Designing an antibody Fv against a DUF2442 domain-containing protein

The target, a DUF2442 domain-containing protein: MDHAPILVHRIAPTGGRRVVIRIRGVDTVLGVAFSDQDLIEFLRRLDVPGPEDLVLGDSEVIAWQGGKPHVYEERDDV

The starting Fv, with its heavy chain (HC) and light chain (LC) each numbered sequentially: VH: QVQLVQSGAEVKETGESLNISCKVSGNSFTSYWISWVRQMPGNGLEWMGRINAGDSETNYRPSFQGHVTISADKSTSTAYLQWRSLKASDTAMYYCARSNAEDDPDSDEGSPFDIWGQGTMVTVSS VL: EIVMTQSPLTLPVTPGAPASISCRSSQSLIYRIGLKVLDWYLQKPGQSPQLLIYLNKIRASGVPDRFSGSGSGTDFTLKISRVEAEDVGVYYCMQSYKGYDFGQGTRLEIK

Here is the predicted structure of the unmutated complex.
């Protein structure tokens, strides 16, 4: 099983999620995403094809660590 | 702060043996591959082979297989490039360079060389 | 073995002008999620090579943003938006997709 190369860390206490790309043992921090659009833009800057489809289509190449996919802040509905 | 420090210049004759070294300072030696790169006079760069400093796995470019030996000593954080019998065509600058060692000992794939040694000039006369 | 072909081999540039260096690979360098496993190095006169760009797009630490990479699976370009005197040296592309293969180098000169 291949490990997911795009890692979206847990939601930070200050909000947002650190995005890391892991390729061949090298971790590269792409930035902190506050939305799906931020994540899409990080991937677009790397010339990753179809970044919208990867992010919005819940592709297996993205591992959402410690939080729900597409959620960048911890908030409960009341 | 991390440095790769190579042994000094060598002047040799054909048929002699040689061992040049690359000492890593300022980090964990075992987390990296150490590669050797040749630059013949007036020419470009050529990757020769590498050693995983953690488990001593080696990979060679086929044209160098059997001509050179790459080894490492964890206790001194030093990698070595060795010839049993030098040829005049071995006259070149030799660099060591490090790359990240993920747990993939059989991969053809490589990481970039983020830190390089200063080079060791080897001159082989006939 | 992947053959890496650079052009031009010598590139004279007026200070402040843009520069482009081409690198072609004999095989596609596309890896997972479409990343291009193509790196660029600069060897300044009398110095060891230094990493400039990896994965075609990521600048190494301390590399100014006037350096950028672009390209497809076999055709790559290093661009310098405005050449400065410290940019003089030999530029090498390198594939690290299957083993390691360097291009033959491009010597950048100030004219």
């Amino acid at each position: 099983m291949d490990h997911a190369p795009i890692l979206v860390h847990r939601i930070a206490p200050t909000g947002g999620r650190r995005v890391v790309i892991r390729i061949r043992g090298v971790d590269t921090v792409l930035g902190v995403a506050f939305s799906d659009q931020d994540l899409i833009e990080f991937l677009r800057r790397l010339d990753v094809p179809g970044p919208e489809d990867l992010v919005l289509g819940d592709s297996e190449v993205i591992a959402w660590q410690g939080g729900k996919p597409h959620v960048y802040e911890e908030r409960d509905d009341v | 702060q991390v440095q790769l420090v190579q042994s000094g210049a060598e002047v040799k004759e054909t048929g002699e043996s040689l061992n040049i070294s690359c000492k890593v300072s300022g980090n964990s030696f075992t987390s990296y591959w150490i590669s050797w790169v040749r630059q013949m006079p007036g020419n470009g760069l050529e990757w020769m082979g590498r050693i995983n400093a953690g488990d001593s796995e080696t990979n060679y470019r086929p044209s160098f297989q059997g001509h050179v030996t790459i080894s490492a000593d964890k206790s001194t954080s030093t990698a070595y490039l060795q010839w049993r019998s030098l040829k005049a065509s071995d006259t070149a600058m030799y660099y060591c360079a490090r790359s990240n060692a993920e747990d993939d000992p059989d991969s053809d794939e490589g990481s970039p060389f983020d830190i390089w040694g200063q080079g060791t000039m080897v001159t082989v006369s006939s | 073995e992947i053959v890496m072909t650079q052009s031009p081999l010598t590139l004279p540039v007026t200070p402040g002008a843009p520069a482009s260096i081409s690198c072609r690979s004999s095989q596609s360098l596309i890896y997972r999620i479409g990343l291009k496993v193509l790196d660029w190095y600069l060897q300044k006169p009398g110095q060891s090579p230094q990493l400039l760009i990896y994965l075609n797009k990521i600048r190494a630490s301390g590399v100014p943003d006037r350096f950028s990479g672009s390209g497809s699976g076999t055709d790559f370009t290093l661009k310098i938006s405005r050449v400065e005197a410290e940019d003089v040296g030999v530029y090498y592309c390198m594939q690290s997709y299957k083993g390691y293969d360097f291009g033959q180098g491009t010597r950048l000169e100030i004219k």

None of these binders has been made or tested; all structures and binding effects are predictions.

1. What does LC K57Q do to the starting design? Predicted binding is about the same, so the start remains the running best. LC Lys57 lies against target Leu46 and forms a salt bridge with target Asp47. Glutamine keeps the leucine contact and trades the bridge for a hydrogen bond to the target's Arg45 backbone, which may compensate.

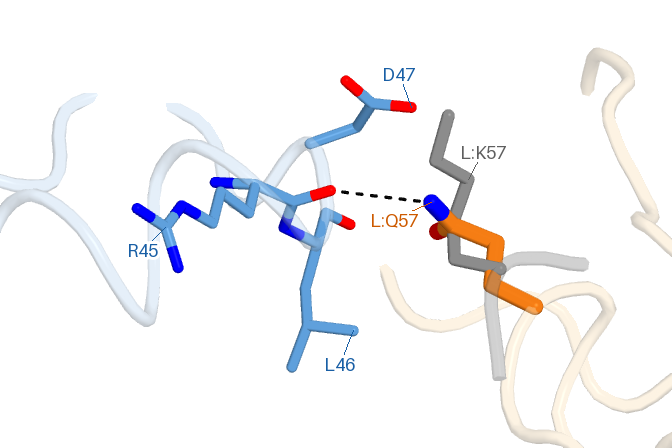
LC K57Q beside target Arg45, Leu46 and Asp47, with the old side chain gray, the new one orange and target residues blue. These views use one predicted model apiece and draw its polar contacts as dashes; the discussion ignores those that don't recur across predictions.

2. How do HC N100D, LC Y31G and LC I33L fare together? They are expected to make little difference and are dropped. Glycine loses LC Tyr31's contact with target Ile23, while HC Asp100 reaches target Gly25 as well as Val26. LC Leu33 still meets target Pro5, Ile6 and Val61, suggesting that this nonpolar patch accepts either aliphatic shape.

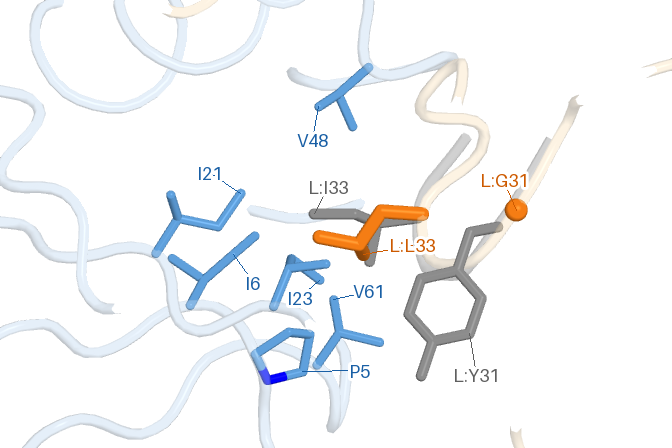
LC I33L and Y31G with target Pro5, Ile6, Ile21, Ile23, Val48 and Val61.

3. What happens with LC I33Y? The variant is predicted to bind worse, so isoleucine stays. LC Ile33 nestles among target Pro5, Ile6, Val48 and Val61. Tyrosine may be too bulky or polar for that patch, although the variant cannot be placed reliably enough to tell.

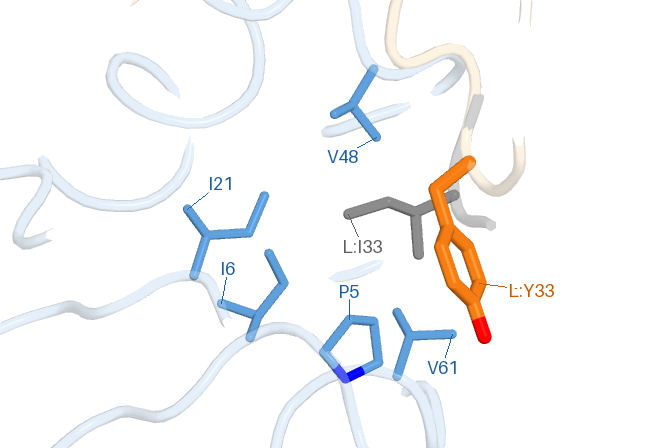
LC I33Y with target Pro5, Ile6, Ile21, Val48 and Val61.

4. Does combining HC P112Y, LC R32Q and LC G34D matter? Predicted affinity holds steady, and none is kept. LC Gln32 lacks arginine's hydrogen bond to the target's His3 backbone, LC Asp34 settles against target Pro49, and HC Tyr112 only grazes the surface. The Fv also shifts, exchanging HC contacts in a way that may balance out.

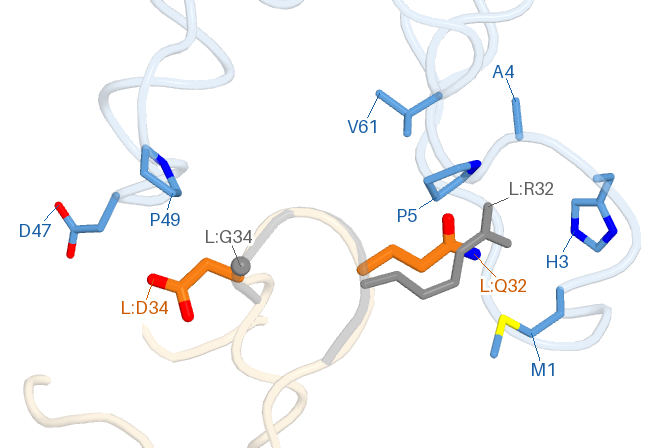
LC R32Q and G34D near target His3, Pro5, Asp47 and Pro49.

5. What follows from HC G110S, LC Y54W and LC K57G? The set is expected to hurt and is discarded. Each original residue makes a polar contact: the HC Gly110 backbone with target Arg24, LC Tyr54 with target Thr28, and LC Lys57 with target Asp47. Glycine cannot keep that salt bridge, but the modelled complex is uncertain and no single substitution can be blamed.

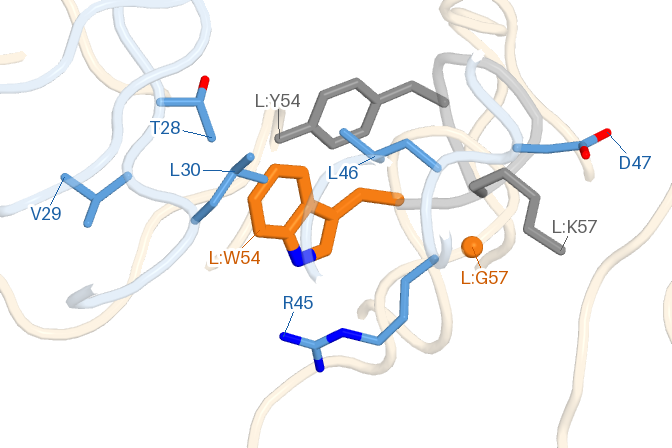
LC K57G and Y54W near target Thr28, Arg45, Leu46 and Asp47.

6. How does LC V37Q, in CDR-L1, affect the design? It is predicted to bind better and becomes the running best. Valine only brushes target Arg24, whereas glutamine rests on target Ile23. The Fv repositions, giving up HC contacts with target Arg24 and Val26. In exchange, HC Trp33 hydrogen-bonds to the target's Gly25 backbone, HC Asn100 pairs backbones with target Asp27, and HC Asp103 forms a salt bridge with target Arg18. The benefit may owe much to this rearrangement.

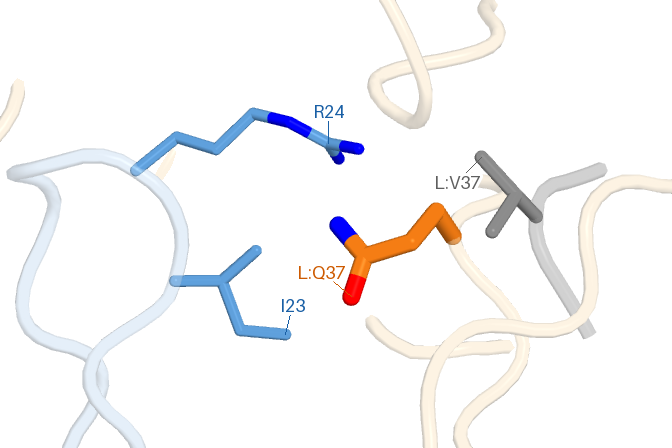
LC V37Q with target Ile23 and Arg24.

7. What is the effect of HC S111L, in CDR-H3? It is expected to reduce affinity sharply, and serine is retained. The backbone of HC Ser111 hydrogen-bonds to target Thr28; leucine loses that bond and scarcely reaches target Asp27. HC Asp103 also ends up near that like-charged aspartate. A small side chain probably lets the loop lie close to this target strand.

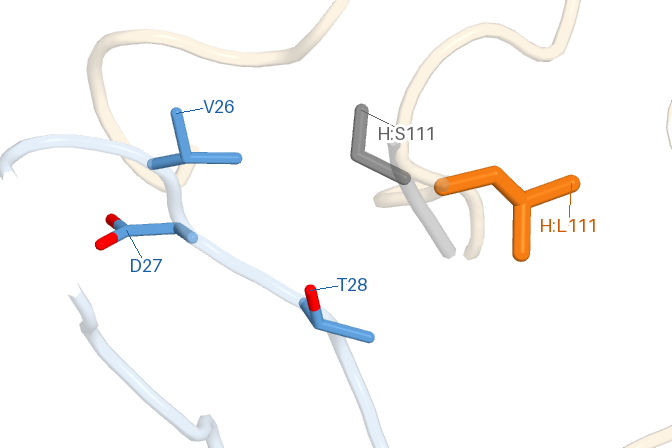
HC S111L with target Val26, Asp27 and Thr28.

8. Does HC N100A alter binding? The variant is predicted to bind worse and is set aside. Alanine preserves the backbone pairing with target Asp27 and adds packing there, while HC Asp103 loses its own packing against that residue. This exchange does not clearly explain the decline.

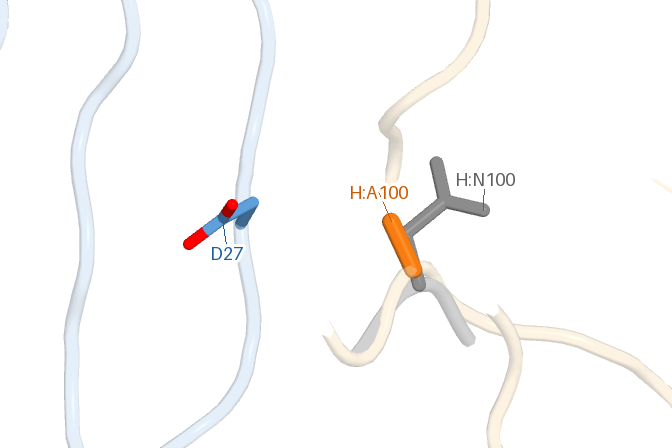
HC N100A with target Asp27.

9. What comes of HC P105G, HC D108G and LC Y97L together? They are expected to reduce affinity and are not carried forward. Both HC positions lose their faint contact with target Arg18, and LC position 97 loses its backbone hydrogen bond to target Arg24. The Fv moves, breaking the HC hydrogen bonds and salt bridge gained in trial 6. The glycines may loosen CDR-H3, though their effect is not isolated.

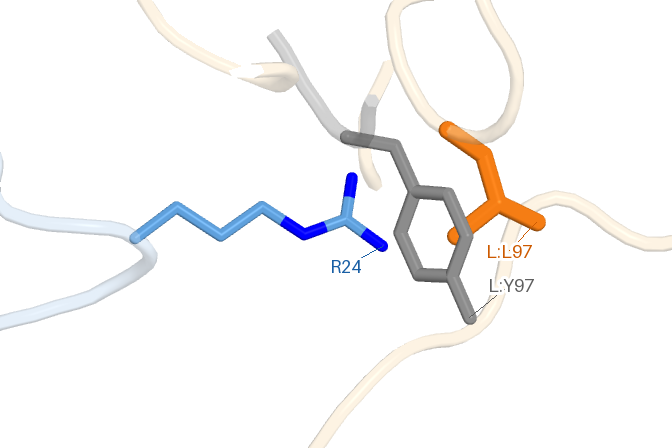
LC Y97L with target Arg24.

10. How does HC P112L compare with the running best? It is expected to enhance affinity and is adopted. Proline makes no lasting target contact, but leucine reaches target Val26, plausibly burying nonpolar surface. Nearby, HC Trp33 closes against target Gly25, and HC Arg50 gains a hydrogen bond to the target's Arg24 backbone.

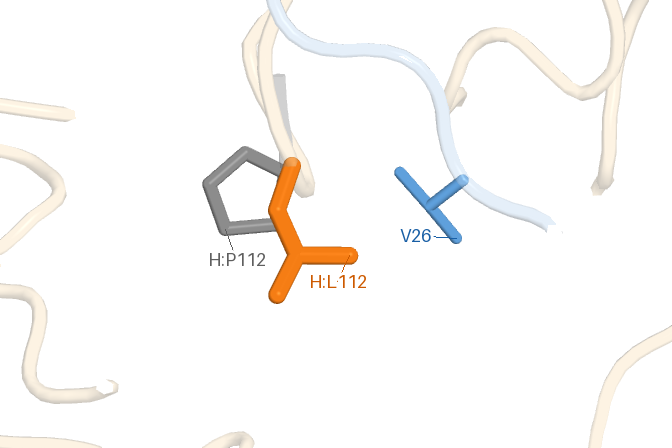
HC P112L with target Val26.

11. What about HC S31N, in CDR-H1? Predicted binding is essentially unchanged, and serine stays. Neither residue engages the target consistently, which probably explains the indifference.

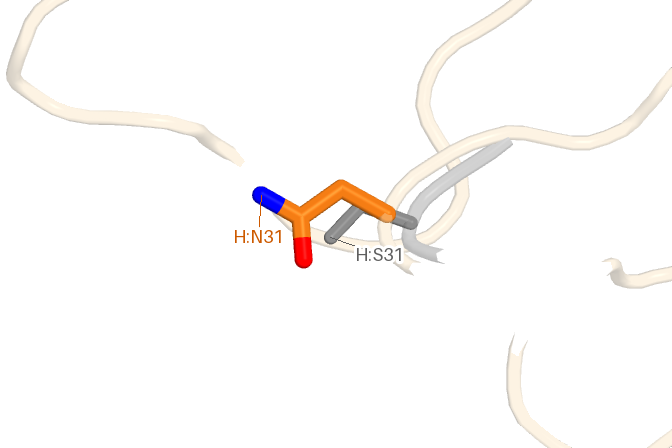
HC S31N, with no target residue near enough to draw.

12. Where do HC N100P, LC Q37L and LC K57Y lead? This design is predicted to bind better and takes over as the running best. HC Pro100 keeps the backbone pairing with target Asp27, and LC Leu37 offers target Ile23 a nonpolar partner. LC Tyr57 lies across target Leu46 and Asp47 and hydrogen-bonds to the latter, whose salt bridge passes to LC Lys36. Each substitution could contribute, but the credit belongs to the set.

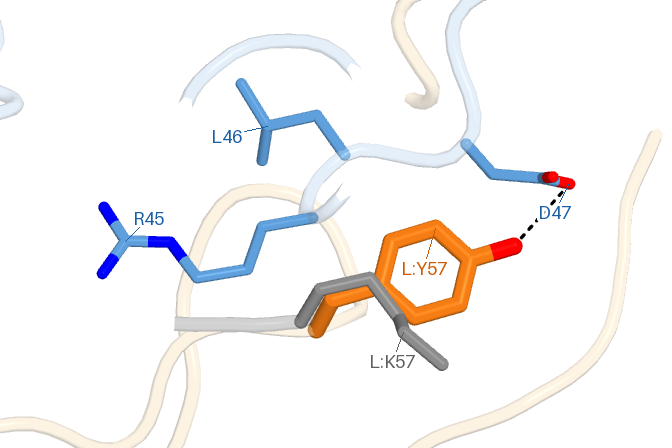
LC K57Y with target Arg45, Leu46 and Asp47.

13. What results from HC D103H, HC S107Q and LC S96D? Together they are expected neither to help nor to hurt, so the running best stands. Histidine gives up the salt bridge to target Arg18, while LC Asp96 makes one with target Arg24, perhaps an even trade. HC Gln107 retains serine's backbone hydrogen bond to target Arg18.

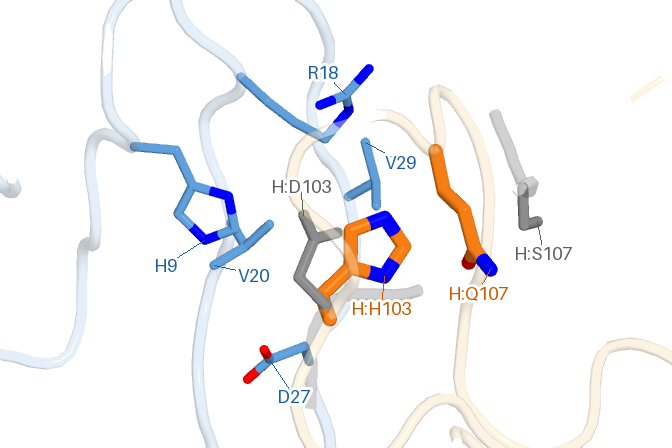
HC D103H and S107Q with target His9, Arg18, Val20, Asp27 and Val29.

14. What does LC S96N do alone? It leaves predicted affinity about level and is not kept. Serine hardly meets target Arg24, whereas asparagine hydrogen-bonds to it through both backbone and side chain. Such bonds may do little more than replace those with water.

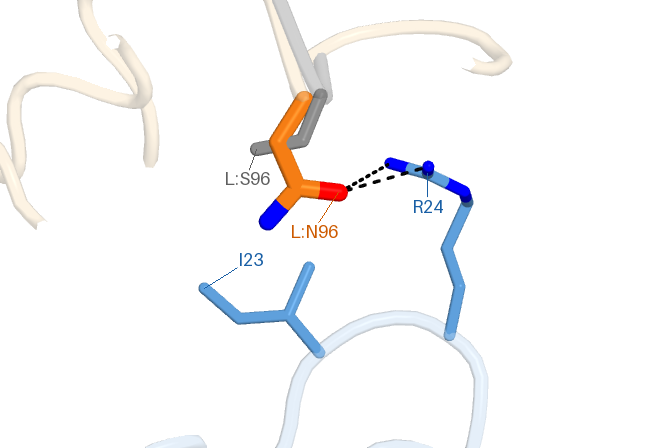
LC S96N with target Ile23 and Arg24.

15. How does the design respond to LC Y31W? It is predicted to bind about as well, and tyrosine remains. Tryptophan keeps the contact with target Ile23 and extends to target Pro5, but the larger ring apparently adds little.

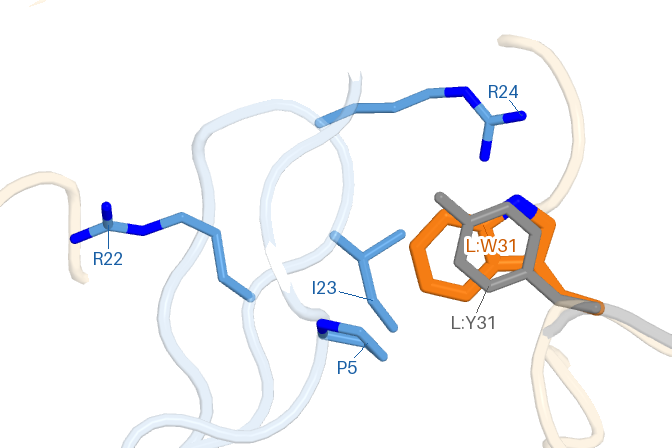
LC Y31W with target Pro5, Arg22, Ile23 and Arg24.

16. Does HC S107E make a difference? No appreciable change in affinity is expected, so it is passed over. Like serine and glutamine, glutamate bonds to target Arg18 through its backbone. Its charge yields no salt bridge, suggesting that the side chain matters little here.

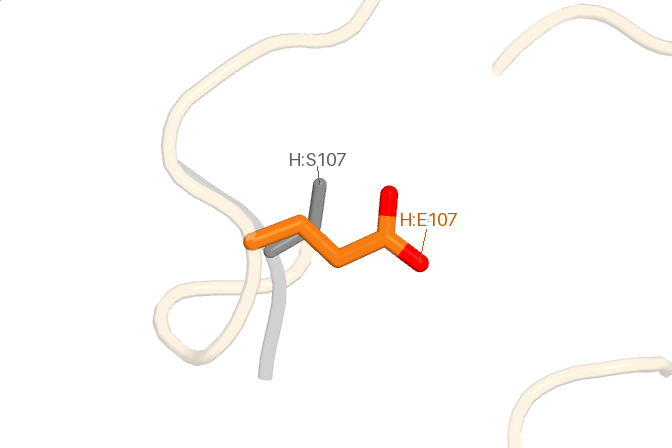
HC S107E, with no target residue close enough to appear.

17. What happens when CDR-H3 takes HC S99L? The substitution is expected to hurt and is rejected. Serine sits against target Val26, yet the larger leucine finds no stable contact. HC Trp33, Pro100 and Leu112 also lose their packing along target Gly25 to Asp27, as though the extra bulk disturbs the surrounding fit.

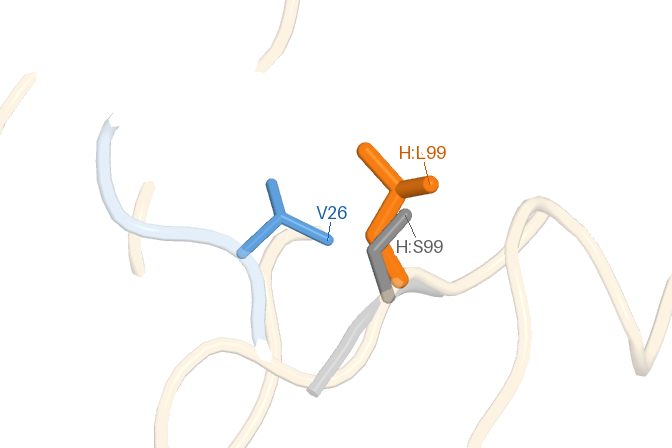
HC S99L with target Val26.

18. How do HC S111T, HC L112V and LC L35P perform together? The variant is predicted to bind far worse, leaving the running best in place. HC Thr111 loses serine's light contact with the target, the shorter HC Val112 misses target Val26, and LC Pro35 keeps target Ile21 but loses Leu46. The Fv shifts, and HC Trp33 and Arg50 lose their hydrogen bonds to the target backbone. Any of the substitutions could be responsible.

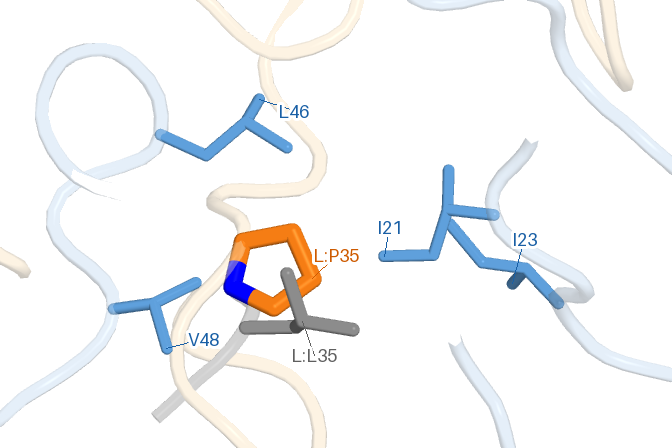
LC L35P with target Ile21, Ile23, Leu46 and Val48.

The overall best is the design from trial 12, which is predicted to bind far better than the start and has a confidently modelled interface. It carries HC N100P, HC P112L, LC V37L (by way of glutamine) and LC K57Y.

Its sequence: VH: QVQLVQSGAEVKETGESLNISCKVSGNSFTSYWISWVRQMPGNGLEWMGRINAGDSETNYRPSFQGHVTISADKSTSTAYLQWRSLKASDTAMYYCARSPAEDDPDSDEGSLFDIWGQGTMVTVSS VL: EIVMTQSPLTLPVTPGAPASISCRSSQSLIYRIGLKLLDWYLQKPGQSPQLLIYLNYIRASGVPDRFSGSGSGTDFTLKISRVEAEDVGVYYCMQSYKGYDFGQGTRLEIK

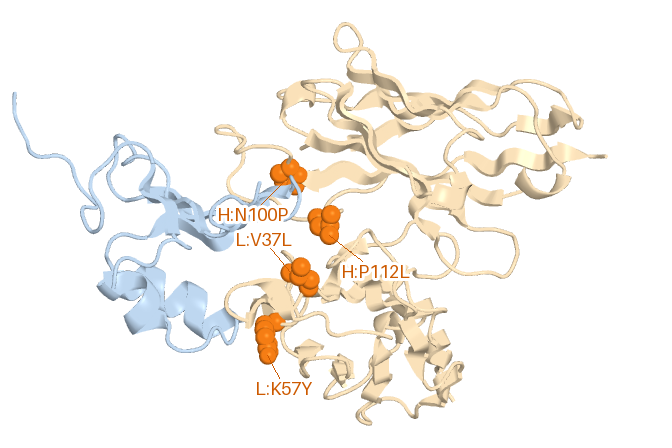
The whole final complex, with the target pale blue, the binder pale orange and side chains that differ from the start as orange spheres.

On the LC, the predictions favor nonpolar side chains over the target's hydrophobic surface: LC Ile33 against target Ile6, Val48, Leu54 and Val61, and LC Leu35 against target Ile21 and Leu46. LC position 37 appears to need enough length to reach target Ile23, as glutamine and leucine have. Around target Leu46 and Asp47, the favored design pairs the ring and hydroxyl of LC Tyr57 with the positive charge of LC Lys36.

On the HC, they favor a close fit along target Arg24 to Val29. HC Trp33, Arg50, Pro100 and Gly110 hydrogen-bond to the target backbone, HC Leu112 covers target Val26, and small serines occupy HC positions 99 and 111. The acidic HC Asp103 complements target Arg18.

The predictions argue against bulk at HC 99 or 111, alanine at HC 100, tyrosine at LC 33, and combinations that break the HC's bonds to the target backbone. Extra polar contacts from LC 96 to target Arg24 bring no evident predicted gain.